Sequence edits to a two-helix minibinder against an XRE-family transcriptional regulator: a residue-level account

The target is a transcriptional regulator with an XRE-family HTH domain, from Pseudorhodoferax; the sequence shown may be one domain of it.

Target sequence: MRDRLPPSALMLRMRFGATLKGRRQDLGFTQGDIAERLGIEANMVSQVERGVTALPMHDLQRWAAALRMPKAALADRFAFYNLPDFYCARYNKDPYAVEELARPALTARSAPGRPAERGARDRREP

Starting binder sequence: SIEEIKEILLETLFRIYNSYLDKLDKLIDEAHEEGDSEEEEELSEIADNFEEAIEKLMVAIMDIGQ

The predicted pose of the binder on its target:
């Protein structure tokens, strides 16, 4: 039996990975630098950043340290992208906005934790 | 079915995204380590544009039939 993500969940995991990559690059670290700090292979860092595999939840604090992020900030981003139903319930957000979270950012990795989108049809912007 | 076609297209796009972005990110890291800030900037812009283009296509495919 194989586990496959539905398309919207895959896109959210891709975006989560992209935000990790953006943070790493802002710090001036390579994928090898992060891999060394975590004691894992550089290819594993690459796979997490591309959404090929999930960031292991039990390693979340270690990833936060390696990326020089507050643990709470990374935890909120993780929940926003990987556990959208939990995030909506925890922060009282509109569950219908979950698919809108898969919409591409304009140019940069958008800050996570934005309020649920009003209205349904913003998903068509270029 | 339409949904099966959408799944095939999205999977294909993800494979393209995965293959090309992995190579681009490695080239960006190499340019960074060599101190070639002009090449690093150019490659980063290409990667950002590529990511944006792929995500827009995936959203468009997901919206087929809505």
């Amino acid at each position: 039996m194989r586990d496959r993500l539905p398309p919207s969940a895959l896109m959210l995991r891709m975006r989560f990975g992209a935000t990790l990559k953006g943070r790493r690059q802002d710090l001036g670290f390579t994928q090898g630098d992060i891999a060394e700090r975590l004691g894992i292979e550089a290819n594993m860092v690459s796979q997490v950043e591309r959404g090929v595999t999930a960031l292991p939840m039990h390693d979340l604090q270690r990833w936060a340290a390696a990326l020089r992020m507050p643990k709470a900030a990374l935890a909120d981003r993780f929940a926003f992208y990987n556990l959208p139903d939990f995030y909506c319930a925890r922060y009282n957000k509109d569950p219908y906005a979950v698919e809108e979270l898969a919409r591409p950012a304009l140019t940069a990795r958008s800050a996570p934790g934005r309020p649920a989108e009003r209205g349904a049809r913003d998903r068509r912007e270029p | 079915s339409i949904e099966e076609i959408k799944e095939i297209l999205l999977e294909t796009l993800f494979r393209i995204y995965n293959s090309y972005l992995d190579k681009l990110d490695k080239l960006i890291d190499e340019a960074h380590e060599e101190g070639d800030s002009e090449e690093e900037e150019e490659l980063s812009e290409i990667a950002d544009n590529f990511e944006e283009a792929i995500e827009k296509l995936m959203v468009a495919i997901m919206d087929i039939g809505q």

Every structure here, and every change in binding, is computed by a structure prediction model from its own view of the interface; none of it is measured.

The first variant carries tyrosine in place of Asn18, on the binder's first helix, and threonine in place of Val59, on its second. With these two edits, the overall complex is predicted to be much more loosely bound, and the starting design remains the running best. Asn18 hydrogen-bonds to the target's Arg50, and Val59 rests against the target's Met11 and Pro104. Neither replacement is placed with confidence. Tyrosine is far bulkier than asparagine and threonine is more polar than valine, so either change could plausibly disturb its site, but the pair cannot be separated.

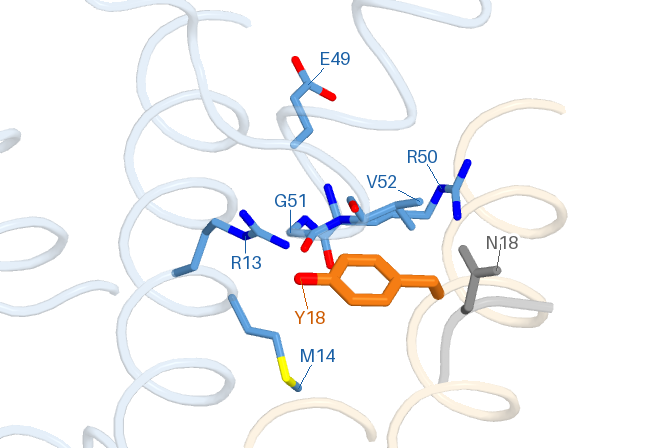
Tyrosine (orange) in place of the binder's Asn18 (gray), laid onto the earlier design's pose, with the target's Arg13, Met14, Glu49, Arg50, Gly51 and Val52 in blue. Here and below, any dashes link polar atoms that lie close in one sampled model; the text follows the consensus of the predictions, so the two can differ.

The next variant has methionine in place of Tyr17 and lysine in place of Asp25, both on the binder's first helix. This variant's grip on the target is predicted to be looser than before, and the running best is unchanged. Tyr17 lies against the target's Met14 and Arg50. Asp25 forms a salt bridge with the target's Lys21, though it also sits near the like charge of Glu49. The model settles on no reliable position for either new side chain. A likely contributor is charge: lysine would meet Lys21 with repulsion where aspartate offers attraction. The part played by the methionine is unknown.

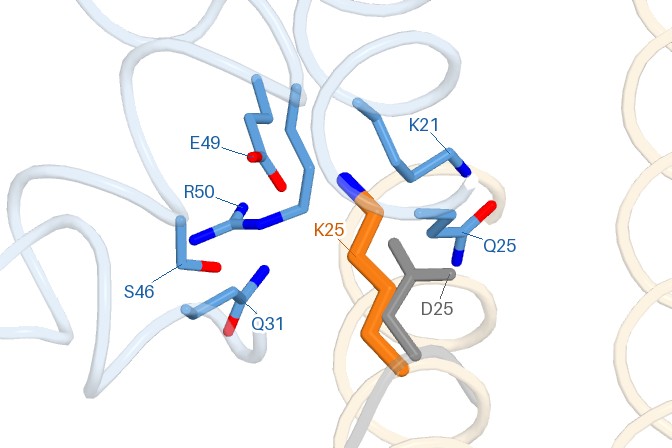
Lysine in place of the binder's Asp25, laid onto the earlier design's pose, with the target's Lys21, Gln25, Gln31, Ser46, Glu49 and Arg50.

Another variant places valine at Met58 and aspartate at Val59, neighbors on the binder's second helix. The variant shows poorer predicted binding, so neither edit is carried forward. Met58 covers the target's Met11 and Met14, while Val59 touches Met11 and Pro104, making this a largely nonpolar patch. Both replacements lose a confident placement. The aspartate probably suits the patch badly, since it brings a charge to a greasy surface, although the shorter valine beside it may also contribute.

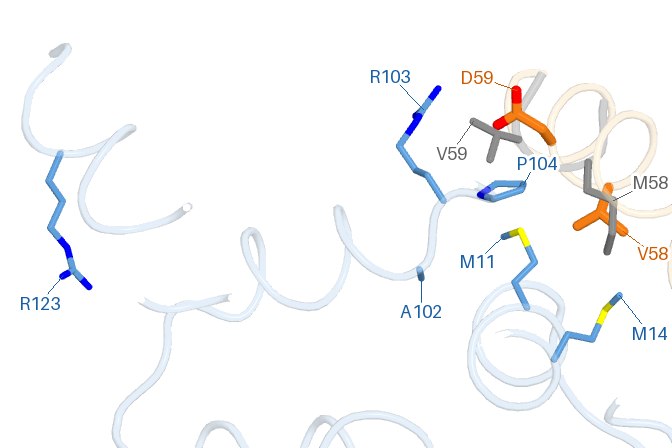
Valine in place of the binder's Met58 and aspartate in place of Val59, with the target's Met11, Met14, Ala102, Arg103, Pro104 and Arg123.

The following variant makes a single edit, tyrosine in place of Glu11 on the binder's first helix. The edit is flagged for a possible gain in predicted affinity, and the variant becomes the running best. Glu11 makes a salt bridge with Arg4, in a loop of the target. Tyr11 gives up that charge pair but lies against both Arg4 and Leu10, and its side chain hydrogen-bonds to the backbone of the target's Leu5. A reasonable inference is that a large aromatic side chain with a polar tip serves this mixed surface better than a charge alone.

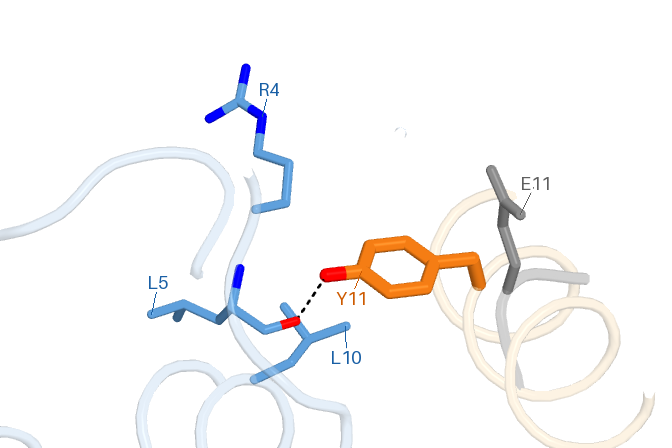
Tyrosine in place of the binder's Glu11, with the target's Arg4, Leu5 and Leu10.

With Tyr11 in place, the next variant has tyrosine in place of Asp22, further along the same helix. With this edit, the overall complex seems more tightly bound in the prediction, and Tyr22 is kept. Asp22 has a salt bridge to the target's Arg50 and a hydrogen bond to Ser46; Tyr22 retains only its packing against Arg50. The contacts alone would not foretell an improvement, because two polar links disappear. One possible reason is that aromatic rings pair favorably with arginine's positive group, which may repay the loss.

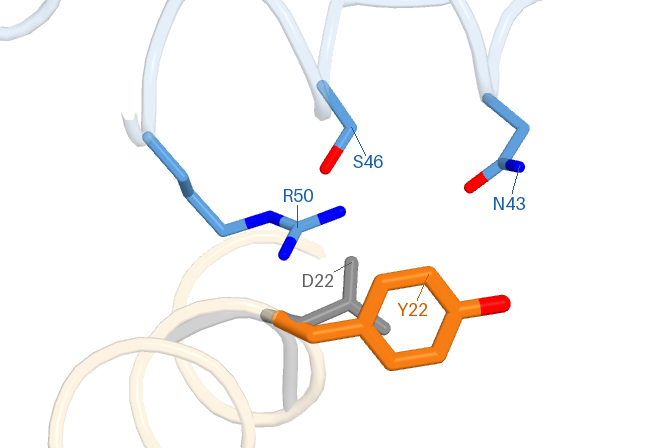
Tyrosine in place of the binder's Asp22, with the target's Asn43, Ser46 and Arg50.

A further variant changes two nonpolar residues of the first helix, with tryptophan in place of Phe14 and aspartate in place of Leu21. Its grip on the target is predicted to be far looser than before, and the running best stands. Phe14 is surrounded by the target's Leu10, Met14, Gly51 and Val52, and Leu21 sits against Arg50. Neither new residue has a trustworthy placement. Tryptophan is larger than phenylalanine and may not fit the same space. The aspartate changes the character of its own site, however, so the loss belongs to the pair.

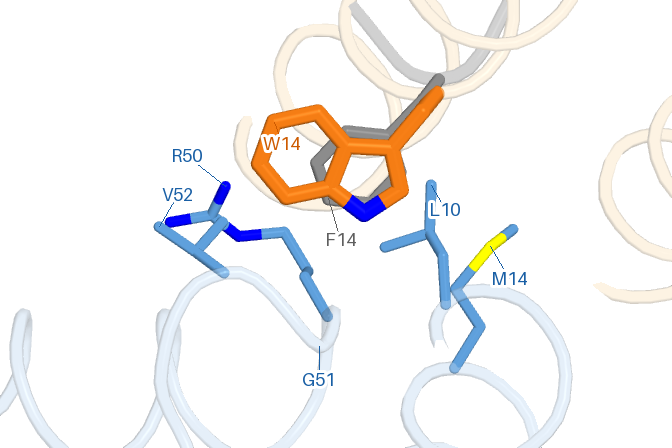
Tryptophan in place of the binder's Phe14, laid onto the earlier design's pose, with the target's Leu10, Met14, Arg50, Gly51 and Val52.

Position 18 is edited again in the next variant, with serine in place of Asn18 on the first helix and asparagine in place of Asp48 on the second. The variant shows much better predicted binding, and both edits join Tyr11 and Tyr22 in the running best. Asn18 hydrogen-bonds to the target's Arg50 and lies against it. Ser18 keeps a hydrogen bond to Arg50 and adds another from its own backbone. Asp48 touches the target's Arg109, whereas Asn48 has no lasting contact. Serine's small size may let the helix backbone come within reach of Arg50, but the two edits arrive together and the gain cannot be assigned to either.

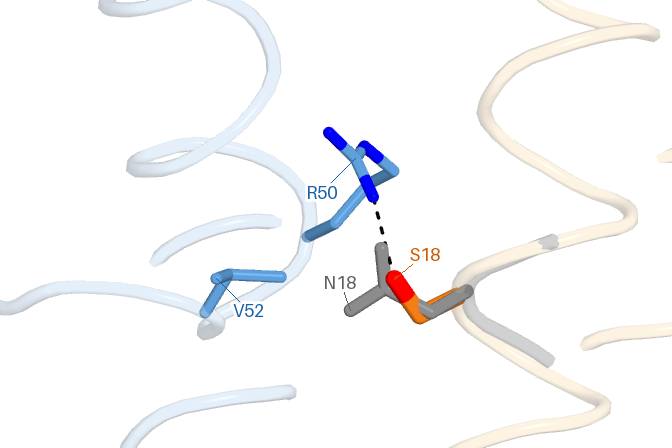
Serine in place of the binder's Asn18, with the target's Arg50 and Val52.

The next variant has aspartate in place of Glu7, near the start of the first helix, and phenylalanine in place of Met58 on the second. The pair is flagged for a possible large loss of predicted affinity and is not kept. Glu7 rests on the target's Pro7, and Met58 on Met11 and Met14. Both replacements are left without a dependable position. Aspartate keeps the charge of glutamate but is shorter, and phenylalanine is nonpolar but more rigid than methionine. Either difference could matter, and this variant does not say which.

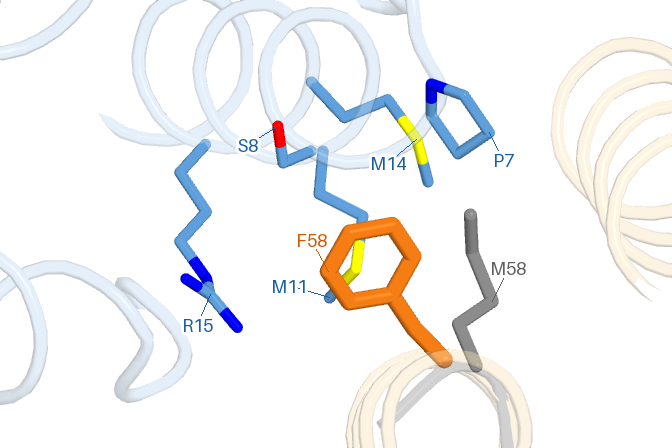
Phenylalanine in place of the binder's Met58, laid onto the earlier design's pose, with the target's Pro7, Ser8, Met11, Met14 and Arg15.

Another variant puts alanine in place of Tyr11, the residue gained earlier, and aspartate in place of Glu51 on the second helix. With these edits, the overall complex is predicted to be much more loosely bound, and the running best keeps Tyr11 and Glu51. Tyr11 touches the target's Arg4 and Leu10 and hydrogen-bonds to the backbone of Leu5; alanine is too small to replace those contacts. Glu51 forms a salt bridge with the target's Lys21, and the shorter aspartate may not reach as well. Neither new residue is confidently placed, and their shares of the loss remain mixed.

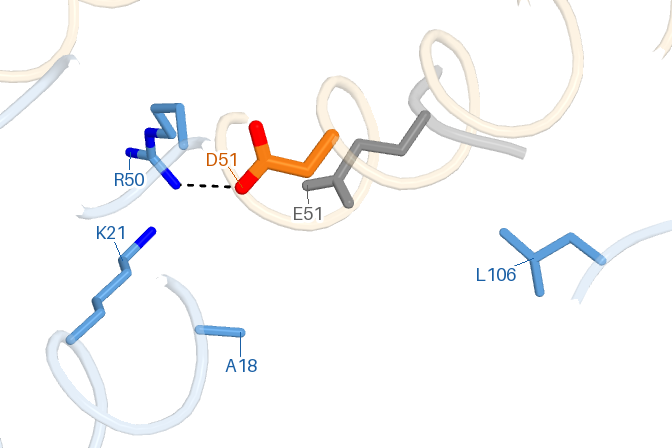
Aspartate in place of the binder's Glu51, with the target's Ala18, Lys21, Arg50 and Leu106.

Aspartate in place of Glu7 returns in the next variant, now beside serine in place of Phe14, both on the first helix. The variant's grip on the target is predicted to be far looser than before, and neither edit is retained. Glu7 lies against the target's Pro7, and Phe14 against Leu10, Met14, Gly51 and Val52. The model cannot place either replacement reliably. Serine is small and polar, so it probably leaves much of the nonpolar surface around Phe14 uncovered. The shortened acid at position 7 may add to the damage.

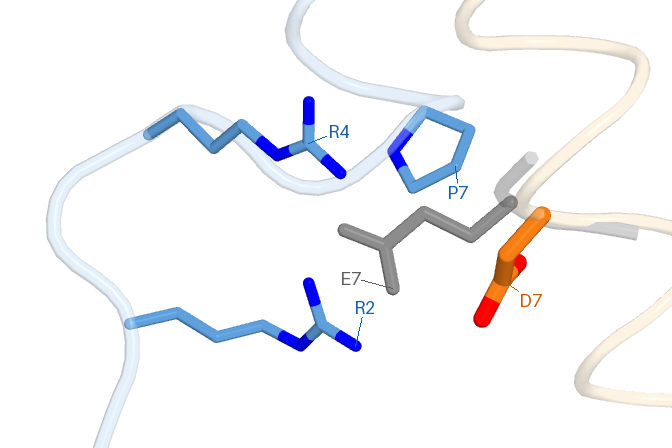
Aspartate in place of the binder's Glu7, laid onto the earlier design's pose, with the target's Arg2, Arg4 and Pro7.

The next variant makes one edit, glutamine in place of Asp29, toward the far end of the first helix. The variant shows much poorer predicted binding, and Asp29 stays. This aspartate forms a salt bridge with the target's Arg24, touches Thr30 and hydrogen-bonds to the backbone of Gln31. Glutamine has no settled position in the prediction. It can still hydrogen-bond, but it carries no charge, so the lost attraction to Arg24 is the likeliest cause.

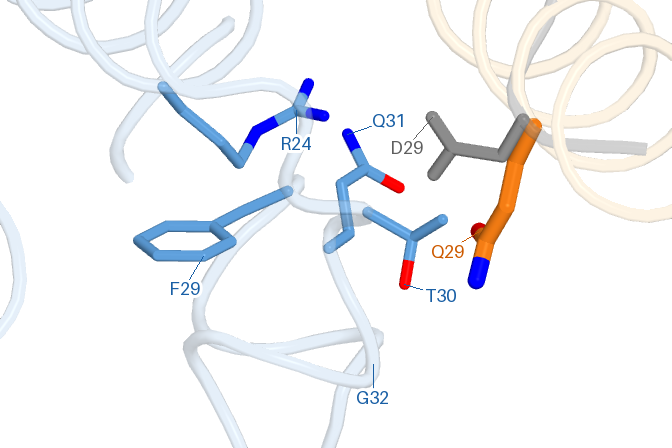
Glutamine in place of the binder's Asp29, laid onto the earlier design's pose, with the target's Arg24, Phe29, Thr30, Gln31 and Gly32.

Lysine in place of Phe14 is tried alone in another variant. The edit is flagged for a possible large loss of predicted affinity, and Phe14 remains in the running best. The phenylalanine sits among the target's Leu10, Met14, Gly51 and Val52, while the lysine gets no confident placement there. The probable reason is polarity: a positive charge gains little from nonpolar neighbors.

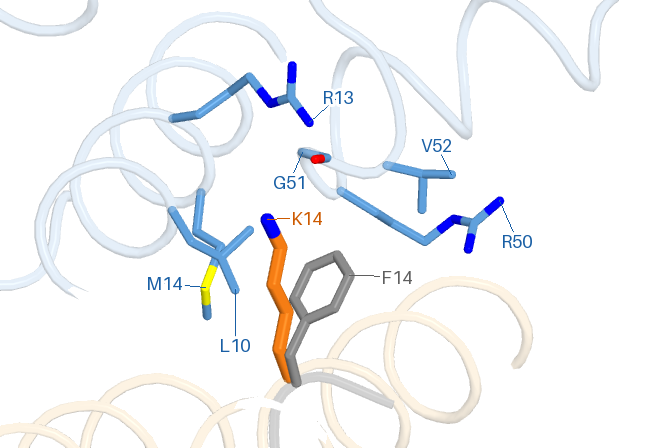
Lysine in place of the binder's Phe14, laid onto the earlier design's pose, with the target's Leu10, Arg13, Met14, Arg50, Gly51 and Val52.

On the second helix, the next variant has glycine in place of Met58. With this edit, the overall complex seems much more loosely bound in the prediction, and the methionine is kept. Met58 covers the target's Met11 and Met14. Glycine has no side chain with which to do so, and its position is uncertain. The missing nonpolar bulk offers a simple explanation; glycine also tends to loosen helices, which could add to the effect.

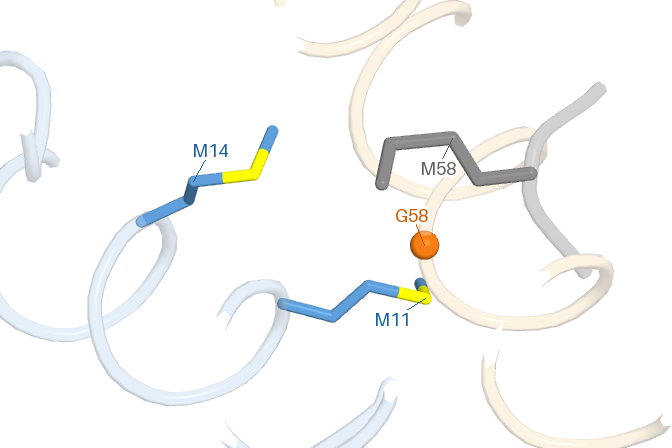
Glycine in place of the binder's Met58, laid onto the earlier design's pose, with the target's Met11 and Met14.

The next variant returns to position 29, with asparagine in place of Asp29. Its grip on the target is predicted to be far looser than before, and the running best does not change. The aspartate's salt bridge with Arg24, its contact with Thr30 and its hydrogen bond to the backbone of Gln31 have no confident counterpart in the variant. Asparagine is nearly the same size as aspartate but uncharged, which makes this a close test of charge and suggests that the negative charge itself matters here.

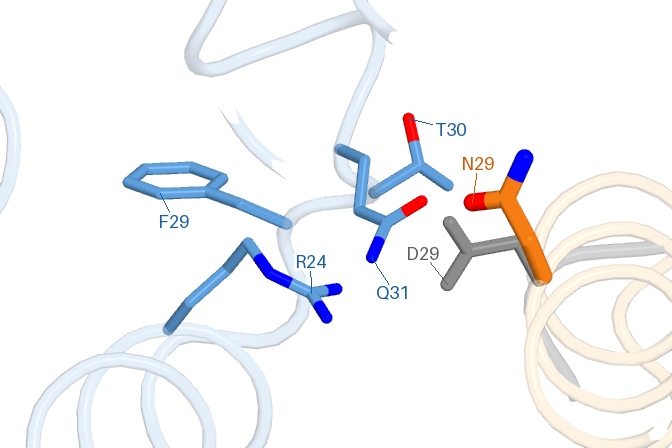
Asparagine in place of the binder's Asp29, laid onto the earlier design's pose, with the target's Arg24, Phe29, Thr30 and Gln31.

Another variant has asparagine in place of His32, one helical turn or so beyond Asp29. The variant shows much poorer predicted binding and is set aside. The His32 side chain hydrogen-bonds to the backbone of Gly28, in a loop of the target, and also lies against that glycine. Asn32 touches Thr30 instead, and the link to Gly28 is gone. Asparagine is also polar, so its smaller size is the more likely reason that it fails to replace the histidine.

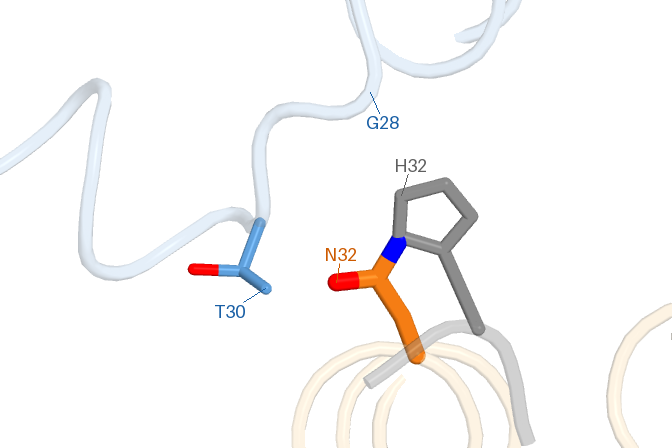
Asparagine in place of the binder's His32, with the target's Gly28 and Thr30.

The next variant edits the beginning of the first helix, with glutamate in place of Ile8 and valine in place of Leu10. The pair is flagged for a possible gain in predicted affinity, and both edits enter the running best. Ile8 has no steady contact with the target, whereas Glu8 forms a salt bridge with Arg4. Val10 still touches the target's Pro7, as Leu10 does, and the binder's unedited Met62 now reaches Pro7 too. The new charge pair is a natural candidate for the improvement, but valine's contribution is not isolated.

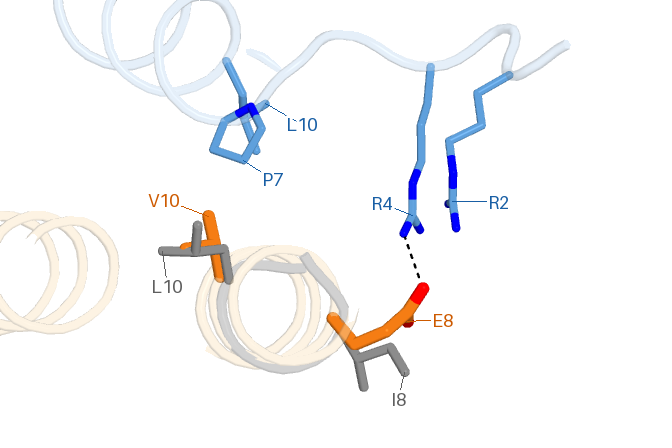
Glutamate in place of the binder's Ile8 and valine in place of Leu10, with the target's Arg2, Arg4, Pro7 and Leu10.

Position 29 is edited once more, with tyrosine in place of Asp29. With this edit, the overall complex is predicted to be much more loosely bound, and the aspartate stays. The model gives no sure position to the tyrosine, so the contacts with Arg24, Thr30 and the backbone of Gln31 cannot be counted on. Tyrosine is bulky and, more tellingly, uncharged; it leaves Arg24 without its acidic partner.

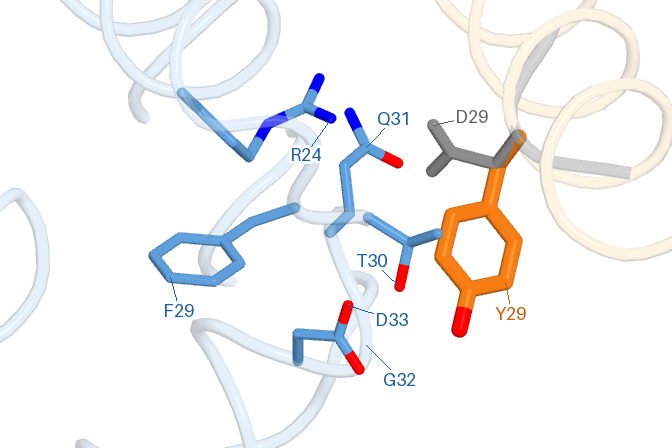
Tyrosine in place of the binder's Asp29, laid onto the earlier design's pose, with the target's Arg24, Phe29, Thr30, Gln31, Gly32 and Asp33.

Another variant has leucine in place of Arg15 and glutamine in place of Tyr22, both on the first helix. Its grip on the target is predicted to be far looser than before, and neither edit is adopted. Arg15 lies near the like charge of the target's Arg4, and Leu15 makes no steady contact. Tyr22 rests on Arg50, while Gln22 hydrogen-bonds to the target's Asn43 instead. Removing a like charge would not be expected to hurt, so losing the aromatic contact with Arg50 is the more plausible source, though the paired edits leave this open.

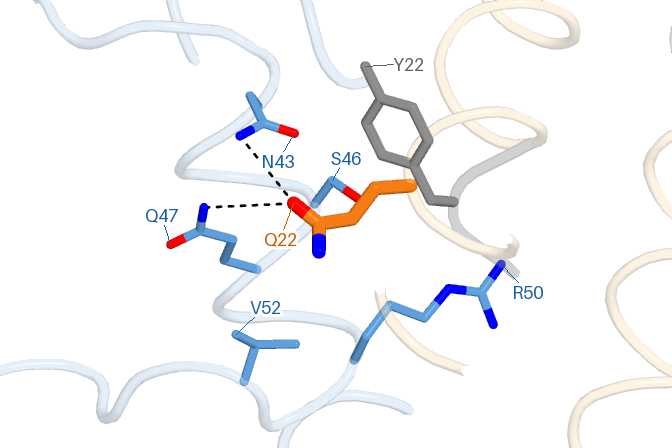
Glutamine in place of the binder's Tyr22, with the target's Asn43, Ser46, Gln47, Arg50 and Val52.

The next variant has proline in place of Glu7. The variant shows much poorer predicted binding, and the running best keeps its glutamate. In the running best, Glu7 forms a salt bridge with the target's Arg4 and touches both Arg4 and Pro7. The proline is not placed with confidence. It has neither the charge to pair with Arg4 nor the length of glutamate, which probably accounts for much of the loss.

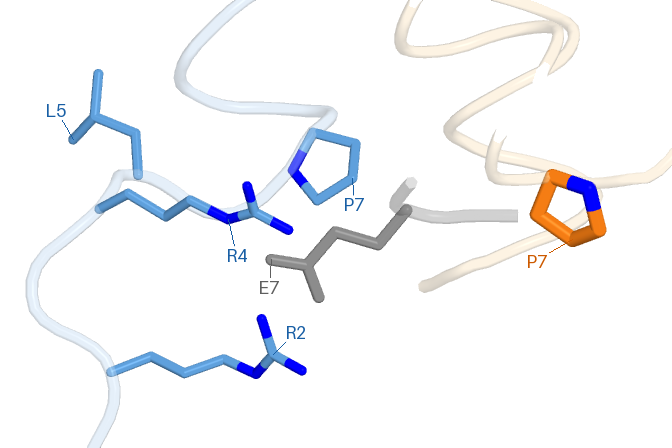
Proline in place of the binder's Glu7, laid onto the earlier design's pose, with the target's Arg2, Arg4, Leu5 and Pro7.

The overall best is therefore the variant that introduces Glu8 and Val10, which also carries Tyr11, Ser18, Tyr22 and Asn48. Its binding is predicted to be far better than the starting design's, and its modelled interface is confident.

Final binder sequence: SIEEIKEELVYTLFRIYSSYLYKLDKLIDEAHEEGDSEEEEELSEIANNFEEAIEKLMVAIMDIGQ

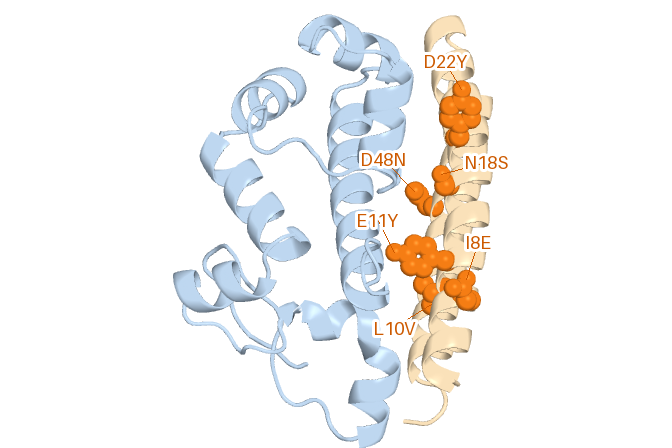
The whole final complex, with the target in pale blue, the binder in pale orange and the side chains that differ from the start as orange spheres.

Taken together, the predictions favor a binder whose first helix supplies most of the contacts and whose second adds a nonpolar patch. Position 14 favors phenylalanine against Leu10, Met14, Gly51 and Val52 of the target: lysine alone fares much worse, and tryptophan and serine fail in pairs. Position 58 favors methionine over Met11 and Met14: glycine alone is much worse, and valine and phenylalanine do poorly alongside other edits. Val59 probably belongs to the same patch, where a polar or charged side chain is best avoided, though it is never tested alone.

The target's basic residues favor acids of the right length. Asp29, facing Arg24, is the clearest case, since asparagine, glutamine and tyrosine each fail alone. Glu7 is preferred to proline near Arg4, and probably to the shorter aspartate. Glu8 near Arg4, and Asp25 and Glu51 near Lys21, look useful, but the evidence for them comes from paired edits. Not every basic residue calls for an acid: tyrosine is predicted to be better than glutamate at position 11, by Arg4, and better than aspartate at position 22, by Arg50. At position 32, histidine is favored over asparagine for its link to the backbone of Gly28. Position 18 seems to suit a small polar residue beside Arg50, with serine in the best design and tyrosine in a poor one, but both arrive with a second edit, so that lesson stays provisional.